User: What are the starting sequences?

Expert: The target, cell filamentation protein Fic from Pseudomonadota: MLDAVENTSVWTCRKIKAIVGLMEETINNVKAKLPKVYSRELIELLFVQPYCRIVNLVDEGIAKRQTASEYLKKLVSENILKEIEVGREKIYINIRFCEPKKLQDVKLS

The 94-residue minibinder: DSKEAFKKFEKSFDEFFELIVKFIDELEKGNKDPKILKKLLRELEKPLSQLEKALGKIIKAMPDDKELIRQFMFLYRIAEKWYNMPKDIVKMLQ

Modelled complex:
Amino acid sequence: MLDAVENTSVWTCRKIKAIVGLMEETINNVKAKLPKVYSRELIELLFVQPYCRIVNLVDEGIAKRQTASEYLKKLVSENILKEIEVGREKIYINIRFCEPKKLQDVKLS
Amino acid sequence: DSKEAFKKFEKSFDEFFELIVKFIDELEKGNKDPKILKKLLRELEKPLSQLEKALGKIIKAMPDDKELIRQFMFLYRIAEKWYNMPKDIVKMLQ
Repeated sequence: MLDAVENTSVWTCRKIKAIVGLMEETINNVKAKLPKVYSRELIELLFVQPYCRIVNLVDEGIAKRQTASEYLKKLVSENILKEIEVGREKIYINIRFCEPKKLQDVKLS
Repeated sequence: DSKEAFKKFEKSFDEFFELIVKFIDELEKGNKDPKILKKLLRELEKPLSQLEKALGKIIKAMPDDKELIRQFMFLYRIAEKWYNMPKDIVKMLQ
């Protein structure tokens, strides 16, 4: 009954569902709380790469520099991203992806 | 054996993201220690390599289970992309 292959298939499925669920939760939160910030392209960018800079939003055509900075600051204020200074640059990390309490199997050892 | 490869992938994935969390925790400190960050970057290489090796064994063991392979490939690519964050940050700090 409990096959190691079946248990691993459940594990991969659970991890993928956790990631998809986080993305859906992020979409819903941004649409509700930051409707002027929301675009599908922005949320996809946040989940394709672990962190971003203002230039990444500009290069993807999401916003010009000043507006992109405002978007990222608002996402930080909603705890969707974490702003960290590295040298003279600021980076914005998708910390919810690594959050230890999101789902036990995804975040915990 | 494919059972060993599955378990190795699971363990290495969790170990990898535990180290990513430790790296982020260090970044959040006001006085970040570059030696700790460089050490954590080095430590990330082993579980990432183990993920790649385990994935290769899974593909060879079950070549016809396309959906399972796709799921493991997806998870591996996530870990691979997350490795870029510590790598880039250590480079920024020189």

User: Where do they meet?

Expert: Binder helices 1 and 3 lie against a helical target surface that includes Thr8, Trp11, Thr12, Lys15 and Ile16. The site continues over target Phe97 and Cys98 to loop residues Pro50 and Tyr51 and a strand bearing Lys82, Ile84 and Val86. Every structure and binding effect described here is computed, not measured.

User: What does p.Glu10His + p.Gln71Val do to the binder?

Expert: Predicted binding stays about level, so the starting design remains the current lead. His10 preserves the glutamate's hydrogen bond to target Thr8. Val71 gives up the one to target Thr12 but still rests against Thr12 and Ile16, suggesting that bond is dispensable.

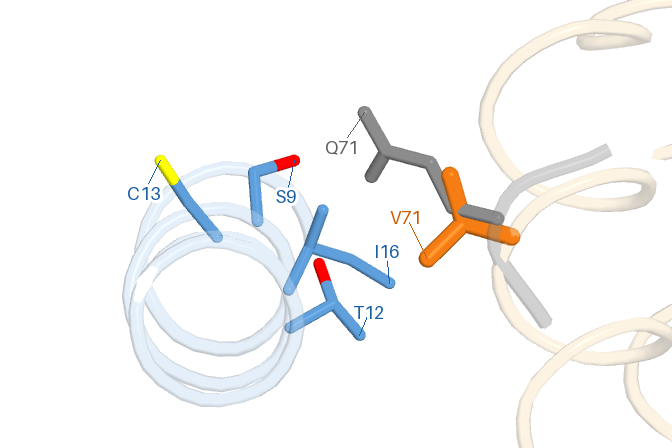
Binder p.Gln71Val near target Thr12 and Ile16, with the old side chain gray, the new one orange and target residues blue. Only one of the repeated predictions is pictured each time, with dashes for its possible hydrogen bonds; the text follows the consensus of the predictions, so the two can differ.

User: And p.Glu10Leu alone?

Expert: It is predicted to diminish binding sharply. Leucine still touches target Trp11 but cannot hydrogen-bond to Thr8. Binder Phe9 and Phe13 also lose Trp11, and Phe13 loses target Lys15. A polar side chain at position 10 may help seat this stretch of helix 1.

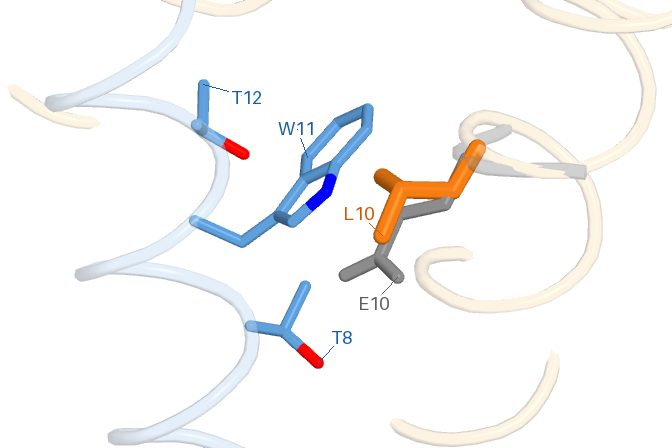
Binder p.Glu10Leu beside target Thr8, Trp11 and Thr12.

User: How does p.Glu18Thr + p.Glu28Tyr + p.Phe74Leu + p.Lys81Met fare?

Expert: The calculation strongly disfavors it. Tyr28 lies against target Lys82 and Ile84 but forfeits the salt bridge to Lys82. Leu74 keeps target Ile16, Met81 meets Val48, and Thr18 has no stable partner. Binder Phe17, Ile78 and Trp82 lose target Cys98, Phe97 and Ile93, respectively. No single substitution can be blamed.

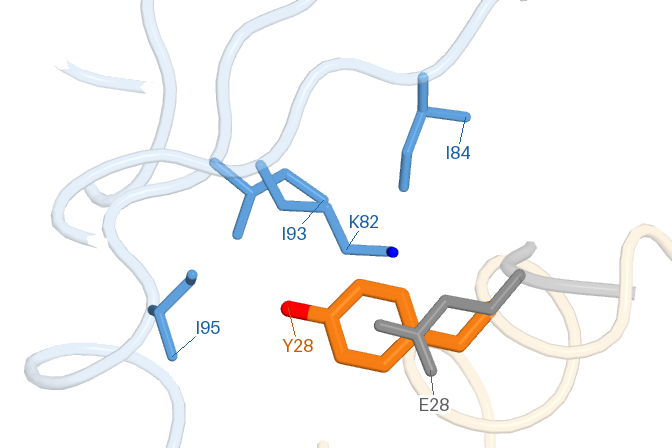
Binder p.Glu28Tyr near target Lys82 and Ile84.

User: What about p.Glu10His + p.Val21Phe + p.Leu75Ile + p.Met85Pro?

Expert: This set underperforms badly in silico. Phe21 trades target Cys98 for Leu103, and Ile75 loses target Lys15. Pro85 gains a backbone hydrogen bond to target Tyr51, but proline may strain helix 3. Since His10 is tolerated in the first round, the others are likelier causes.

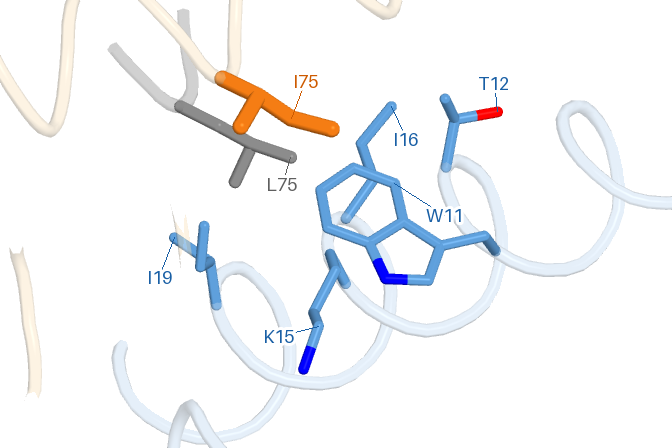
Binder p.Leu75Ile among target Trp11, Thr12, Lys15 and Ile16.

User: What happens with p.Asp14Glu?

Expert: The calculation has no real preference, and Asp14 stays. The longer glutamate loses the salt bridge to target Lys15 and only grazes Trp11 and Gln104. That charge pair apparently contributes little.

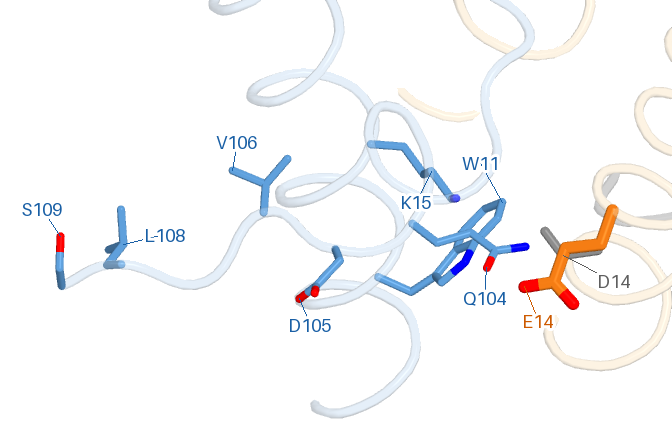
Binder p.Asp14Glu near target Trp11, Lys15 and Gln104.

User: And p.Lys3Arg + p.Glu28Asp + p.Gln71Ile + p.Lys81Arg?

Expert: It performs much like the current lead in silico and is not kept. Asp28 preserves the salt bridge to target Lys82, and both arginines behave like the lysines they replace. Ile71 covers target Thr12 and Ile16 without a hydrogen bond, again suggesting that packing suffices there.

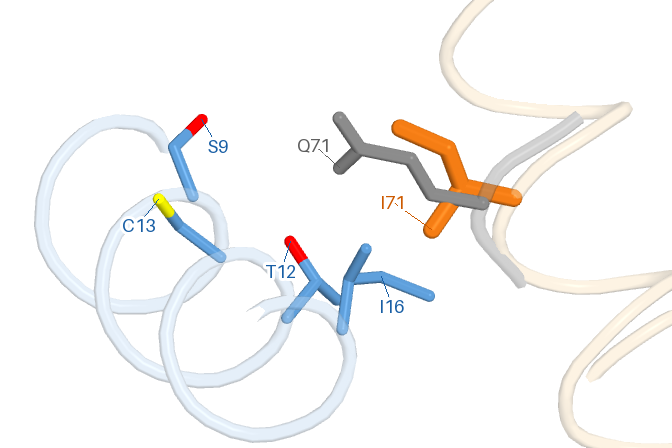
Binder p.Gln71Ile beside target Thr12 and Ile16.

User: How about p.Glu18Phe + p.Phe72Leu?

Expert: Predicted binding hardly moves, and the current lead stands. Phe18 finds no lasting partner. The smaller Leu72 releases target Thr8 but keeps Thr12, so a ring seems optional at this position.

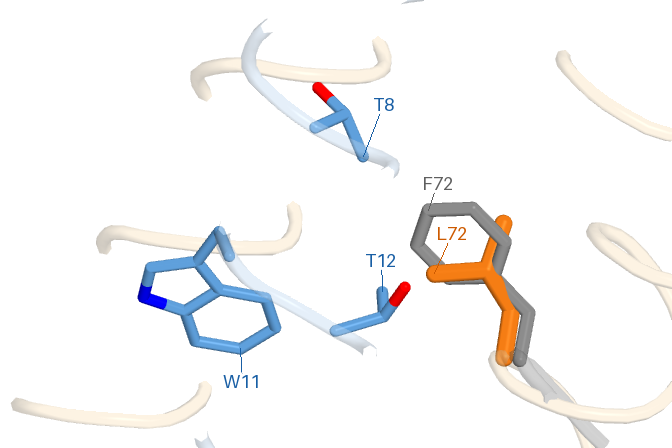
Binder p.Phe72Leu near target Thr8, Trp11 and Thr12.

User: What does p.Phe17Met do?

Expert: It is disfavored by the calculation. Phe17 sits against target Phe97 and Cys98, whereas methionine merely brushes Phe97. A flexible chain probably fills this hydrophobic patch less well than a broad, rigid ring.

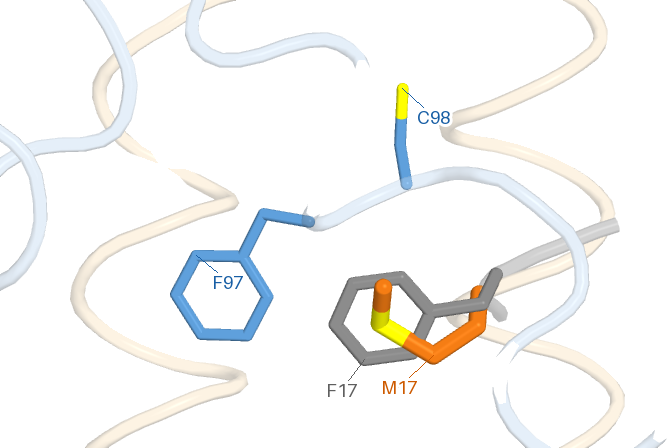
Binder p.Phe17Met beside target Phe97 and Cys98.

User: And p.Phe13Tyr + p.Glu80Arg?

Expert: The pair is predicted to boost binding and becomes the current lead. Tyr13 keeps the ring against target Trp11 and Lys15, and binder Ile20 now reaches target Cys98. Position 80 has no steady target contact before or after. These contacts do not clearly explain the gain or assign it to either substitution.

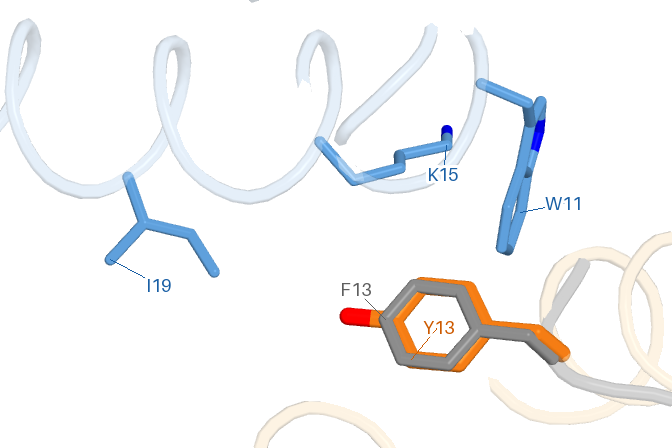
Binder p.Phe13Tyr near target Trp11, Lys15 and Ile19.

User: What comes of p.Phe6Tyr + p.Glu10Phe?

Expert: Together they underperform in silico. Tyr6 keeps target Thr8 but shifts from Val5 to Ala4, while Phe10 touches Trp11 as the glutamate does. Glu10 lacks its bond to target Thr8 in the current lead, so losing that bond cannot be the reason. Either substitution could be responsible.

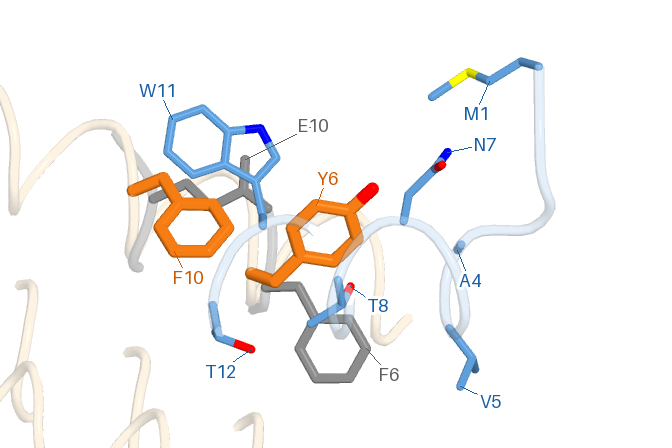
Binder p.Phe6Tyr + p.Glu10Phe near target Ala4, Val5, Thr8 and Trp11.

User: What about p.Val21Ile + p.Lys32Tyr + p.Met62Ile + p.Met92Leu?

Expert: This combination is predicted to diminish binding. Ile21 keeps target Cys98 and swaps Glu99 for Pro100, Tyr32 only skims the target strand, and Ile62 nearly loses target Val5. Leu92 adds target Glu89 to Val86. These shifts reveal no clear cause.

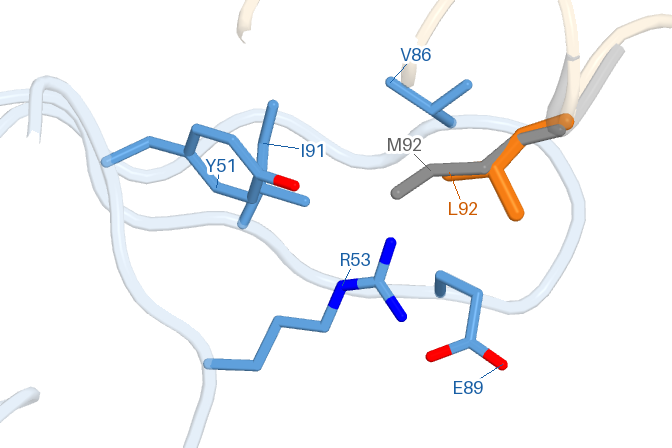
Binder p.Met92Leu near target Val86 and Glu89.

User: How does p.Trp82His fare?

Expert: It outperforms the current lead in silico and takes its place. Histidine gives up target Ile93, keeps Pro50, Phe97 and Cys98, and hydrogen-bonds to the Phe97 backbone. A compact polar ring seems to suit a pocket with an available backbone group. Helix 1 contacts also shift: binder Asp14 leaves target Lys15 for Lys101, and binder Glu18 forms a salt bridge with that same Lys101.

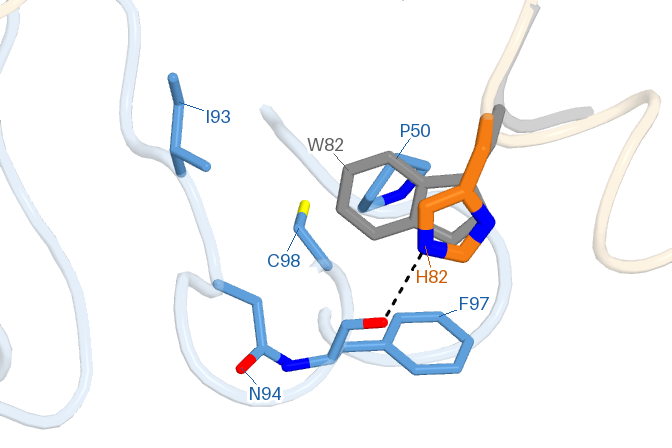
Binder p.Trp82His among target Pro50, Ile93, Phe97 and Cys98.

User: And p.Ile78Val + p.Lys91Arg?

Expert: The calculation is indifferent, so neither is carried forward. Valine, though shorter, still reaches target Ile19 and Phe97. Position 91 stays clear of the target with either basic residue.

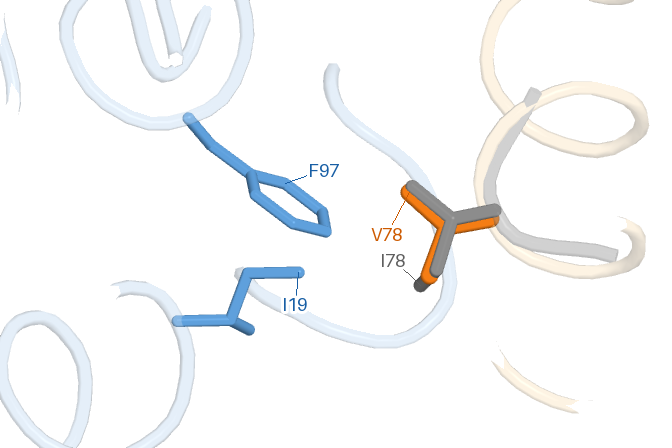
Binder p.Ile78Val beside target Ile19 and Phe97.

User: What happens with p.Glu10Val + p.His82Trp?

Expert: The calculation disfavors it. Tryptophan regains target Ile93, but the bond to the Phe97 backbone disappears, as do the binder's contacts with target Lys101. This fits the previous comparison at position 82, although Val10, still touching target Trp11, may share the cost.

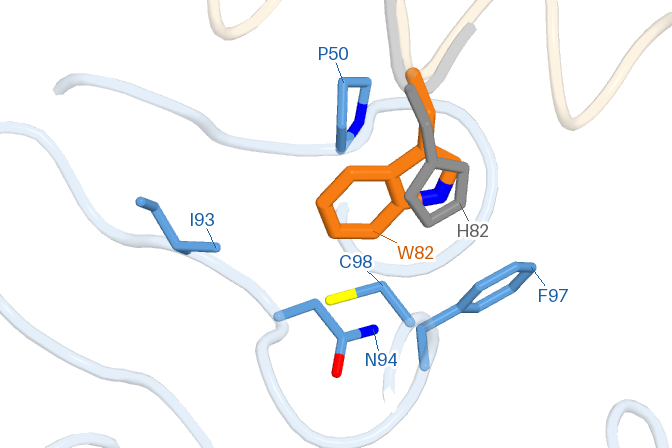
Binder p.His82Trp near target Pro50, Ile93, Phe97 and Cys98.

User: How about p.Lys3Met + p.Glu18Met + p.Ile20Leu + p.Met62Arg?

Expert: Predicted binding is essentially unchanged, and the current lead stays. Met3 and Arg62 let go of target Ala4 and Val5, and Met18 loses the salt bridge to target Lys101, while Leu20 settles against target Cys98. Either the lost contacts matter little or the new packing offsets them.

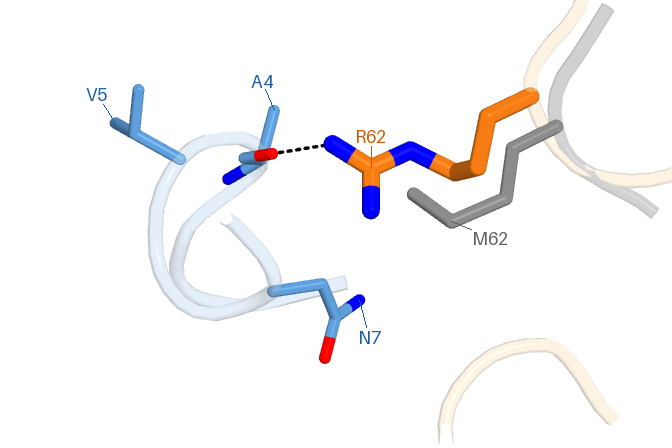
Binder p.Met62Arg near target Ala4, Val5 and Asn7.

User: And p.Phe72Trp + p.Phe74His + p.Lys81Gln + p.Ile89Phe?

Expert: It underperforms in silico. Trp72 adds target Trp11, Gln81 hydrogen-bonds to the target Val48 backbone, and Phe89 spreads onto target Tyr51 and Ile93. However, His74 loses target Ile16, and binder Gln71 no longer rests on Thr12. Uncovering hydrophobic Ile16 may outweigh the additions, though this round cannot isolate that.

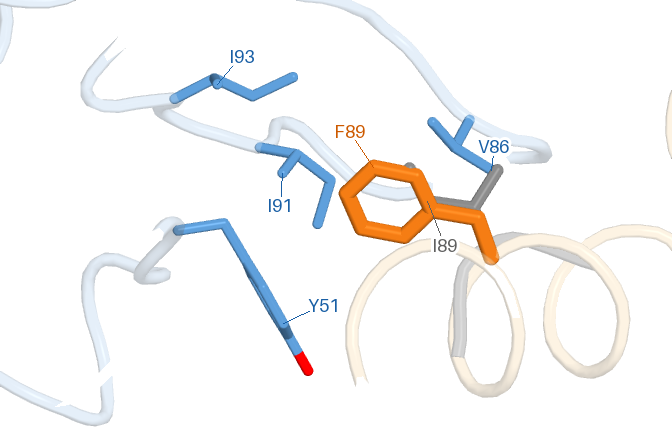
Binder p.Ile89Phe among target Tyr51, Val86, Ile91 and Ile93.

User: What does p.Phe17Val + p.Leu27Ile + p.His82Leu + p.Ile89Tyr do?

Expert: It is predicted to diminish binding severely. No reliable bound arrangement emerges, so the new contacts are unknown. The set removes the Phe17 ring, which lies on target Pro100 in the current lead, and the His82 side chain that bonds to target Phe97. Both are plausible contributors.

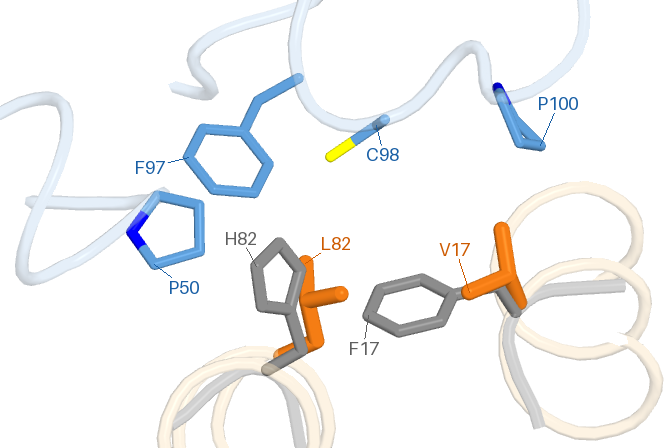
Binder p.His82Leu + p.Phe17Val with target Pro50, Phe97, Cys98 and Pro100.

User: What about p.Asp14Met + p.Phe17Tyr + p.Glu28Met + p.Phe72Pro?

Expert: This variant is disfavored by the calculation. Met14 trades target Lys101 for Trp11 and Pro100, and Tyr17 keeps Pro100 while adding Cys98. Met28 cannot form the salt bridge to target Lys82. Pro72 scarcely reaches target Thr12 and may distort helix 3, since binder Gln71 and Leu75 lose packing too.

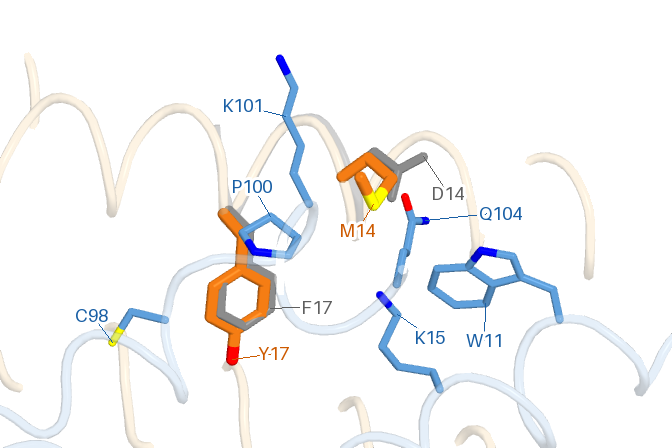
Binder p.Asp14Met + p.Phe17Tyr near target Trp11, Cys98, Pro100 and Lys101.

User: And p.Glu18Asp + p.Leu27Ala + p.Phe72Tyr + p.Phe74Tyr?

Expert: The calculation favors it, making it the current lead. Asp18 keeps the salt bridge to target Lys101. Ala27 still touches target Ile84, which binder Glu28 now reaches as well. Tyr72 keeps target Thr12 but loses Thr8, and Tyr74 stays on Ile16. The hydroxyls may suit partly exposed positions, but the contacts single out no cause.

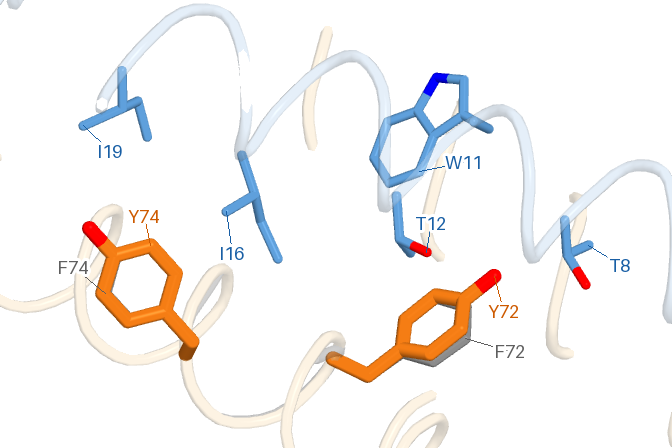
Binder p.Phe72Tyr + p.Phe74Tyr near target Thr8, Thr12 and Ile16.

User: Which design is best overall?

Expert: That one, carrying p.Phe13Tyr + p.Glu18Asp + p.Leu27Ala + p.Phe72Tyr + p.Phe74Tyr + p.Glu80Arg + p.Trp82His. It far outperforms the start in silico, with a confidently predicted interface.

Its sequence: DSKEAFKKFEKSYDEFFDLIVKFIDEAEKGNKDPKILKKLLRELEKPLSQLEKALGKIIKAMPDDKELIRQYMYLYRIARKHYNMPKDIVKMLQ

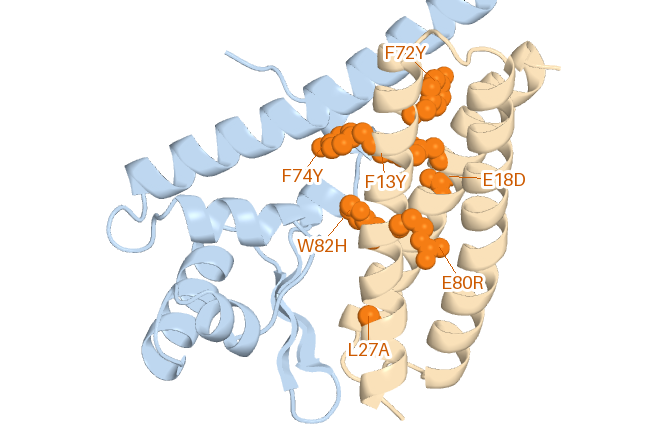
The final complex, with the target pale blue, the binder pale orange and side chains that differ from the start as orange spheres.

User: So what does this target want from a binder?

Expert: The predictions favor hydrophobic coverage with well-placed polar groups. Single substitutions give the clearest guidance: histidine at binder position 82 to bond with the target Phe97 backbone, an aromatic ring at 17 by target Cys98 and Pro100, and a polar residue at 10 beside target Trp11.

Combined substitutions more tentatively support tyrosine at binder positions 13, 72 and 74, against target Trp11, Thr12 and Ile16, respectively, and an acid at 28 facing target Lys82. The best design also keeps Leu75 on the target's first helix, and Ile89 and Met92 over target Val86 and Ile91. Binder positions 3, 18, 71 and 78 appear more forgiving.

The predictions argue against leucine at 10, methionine at 17 and tryptophan in place of His82, and, less directly, against proline in helix 3 or losing the acid at 28. Extra contacts alone do not ensure better predicted binding.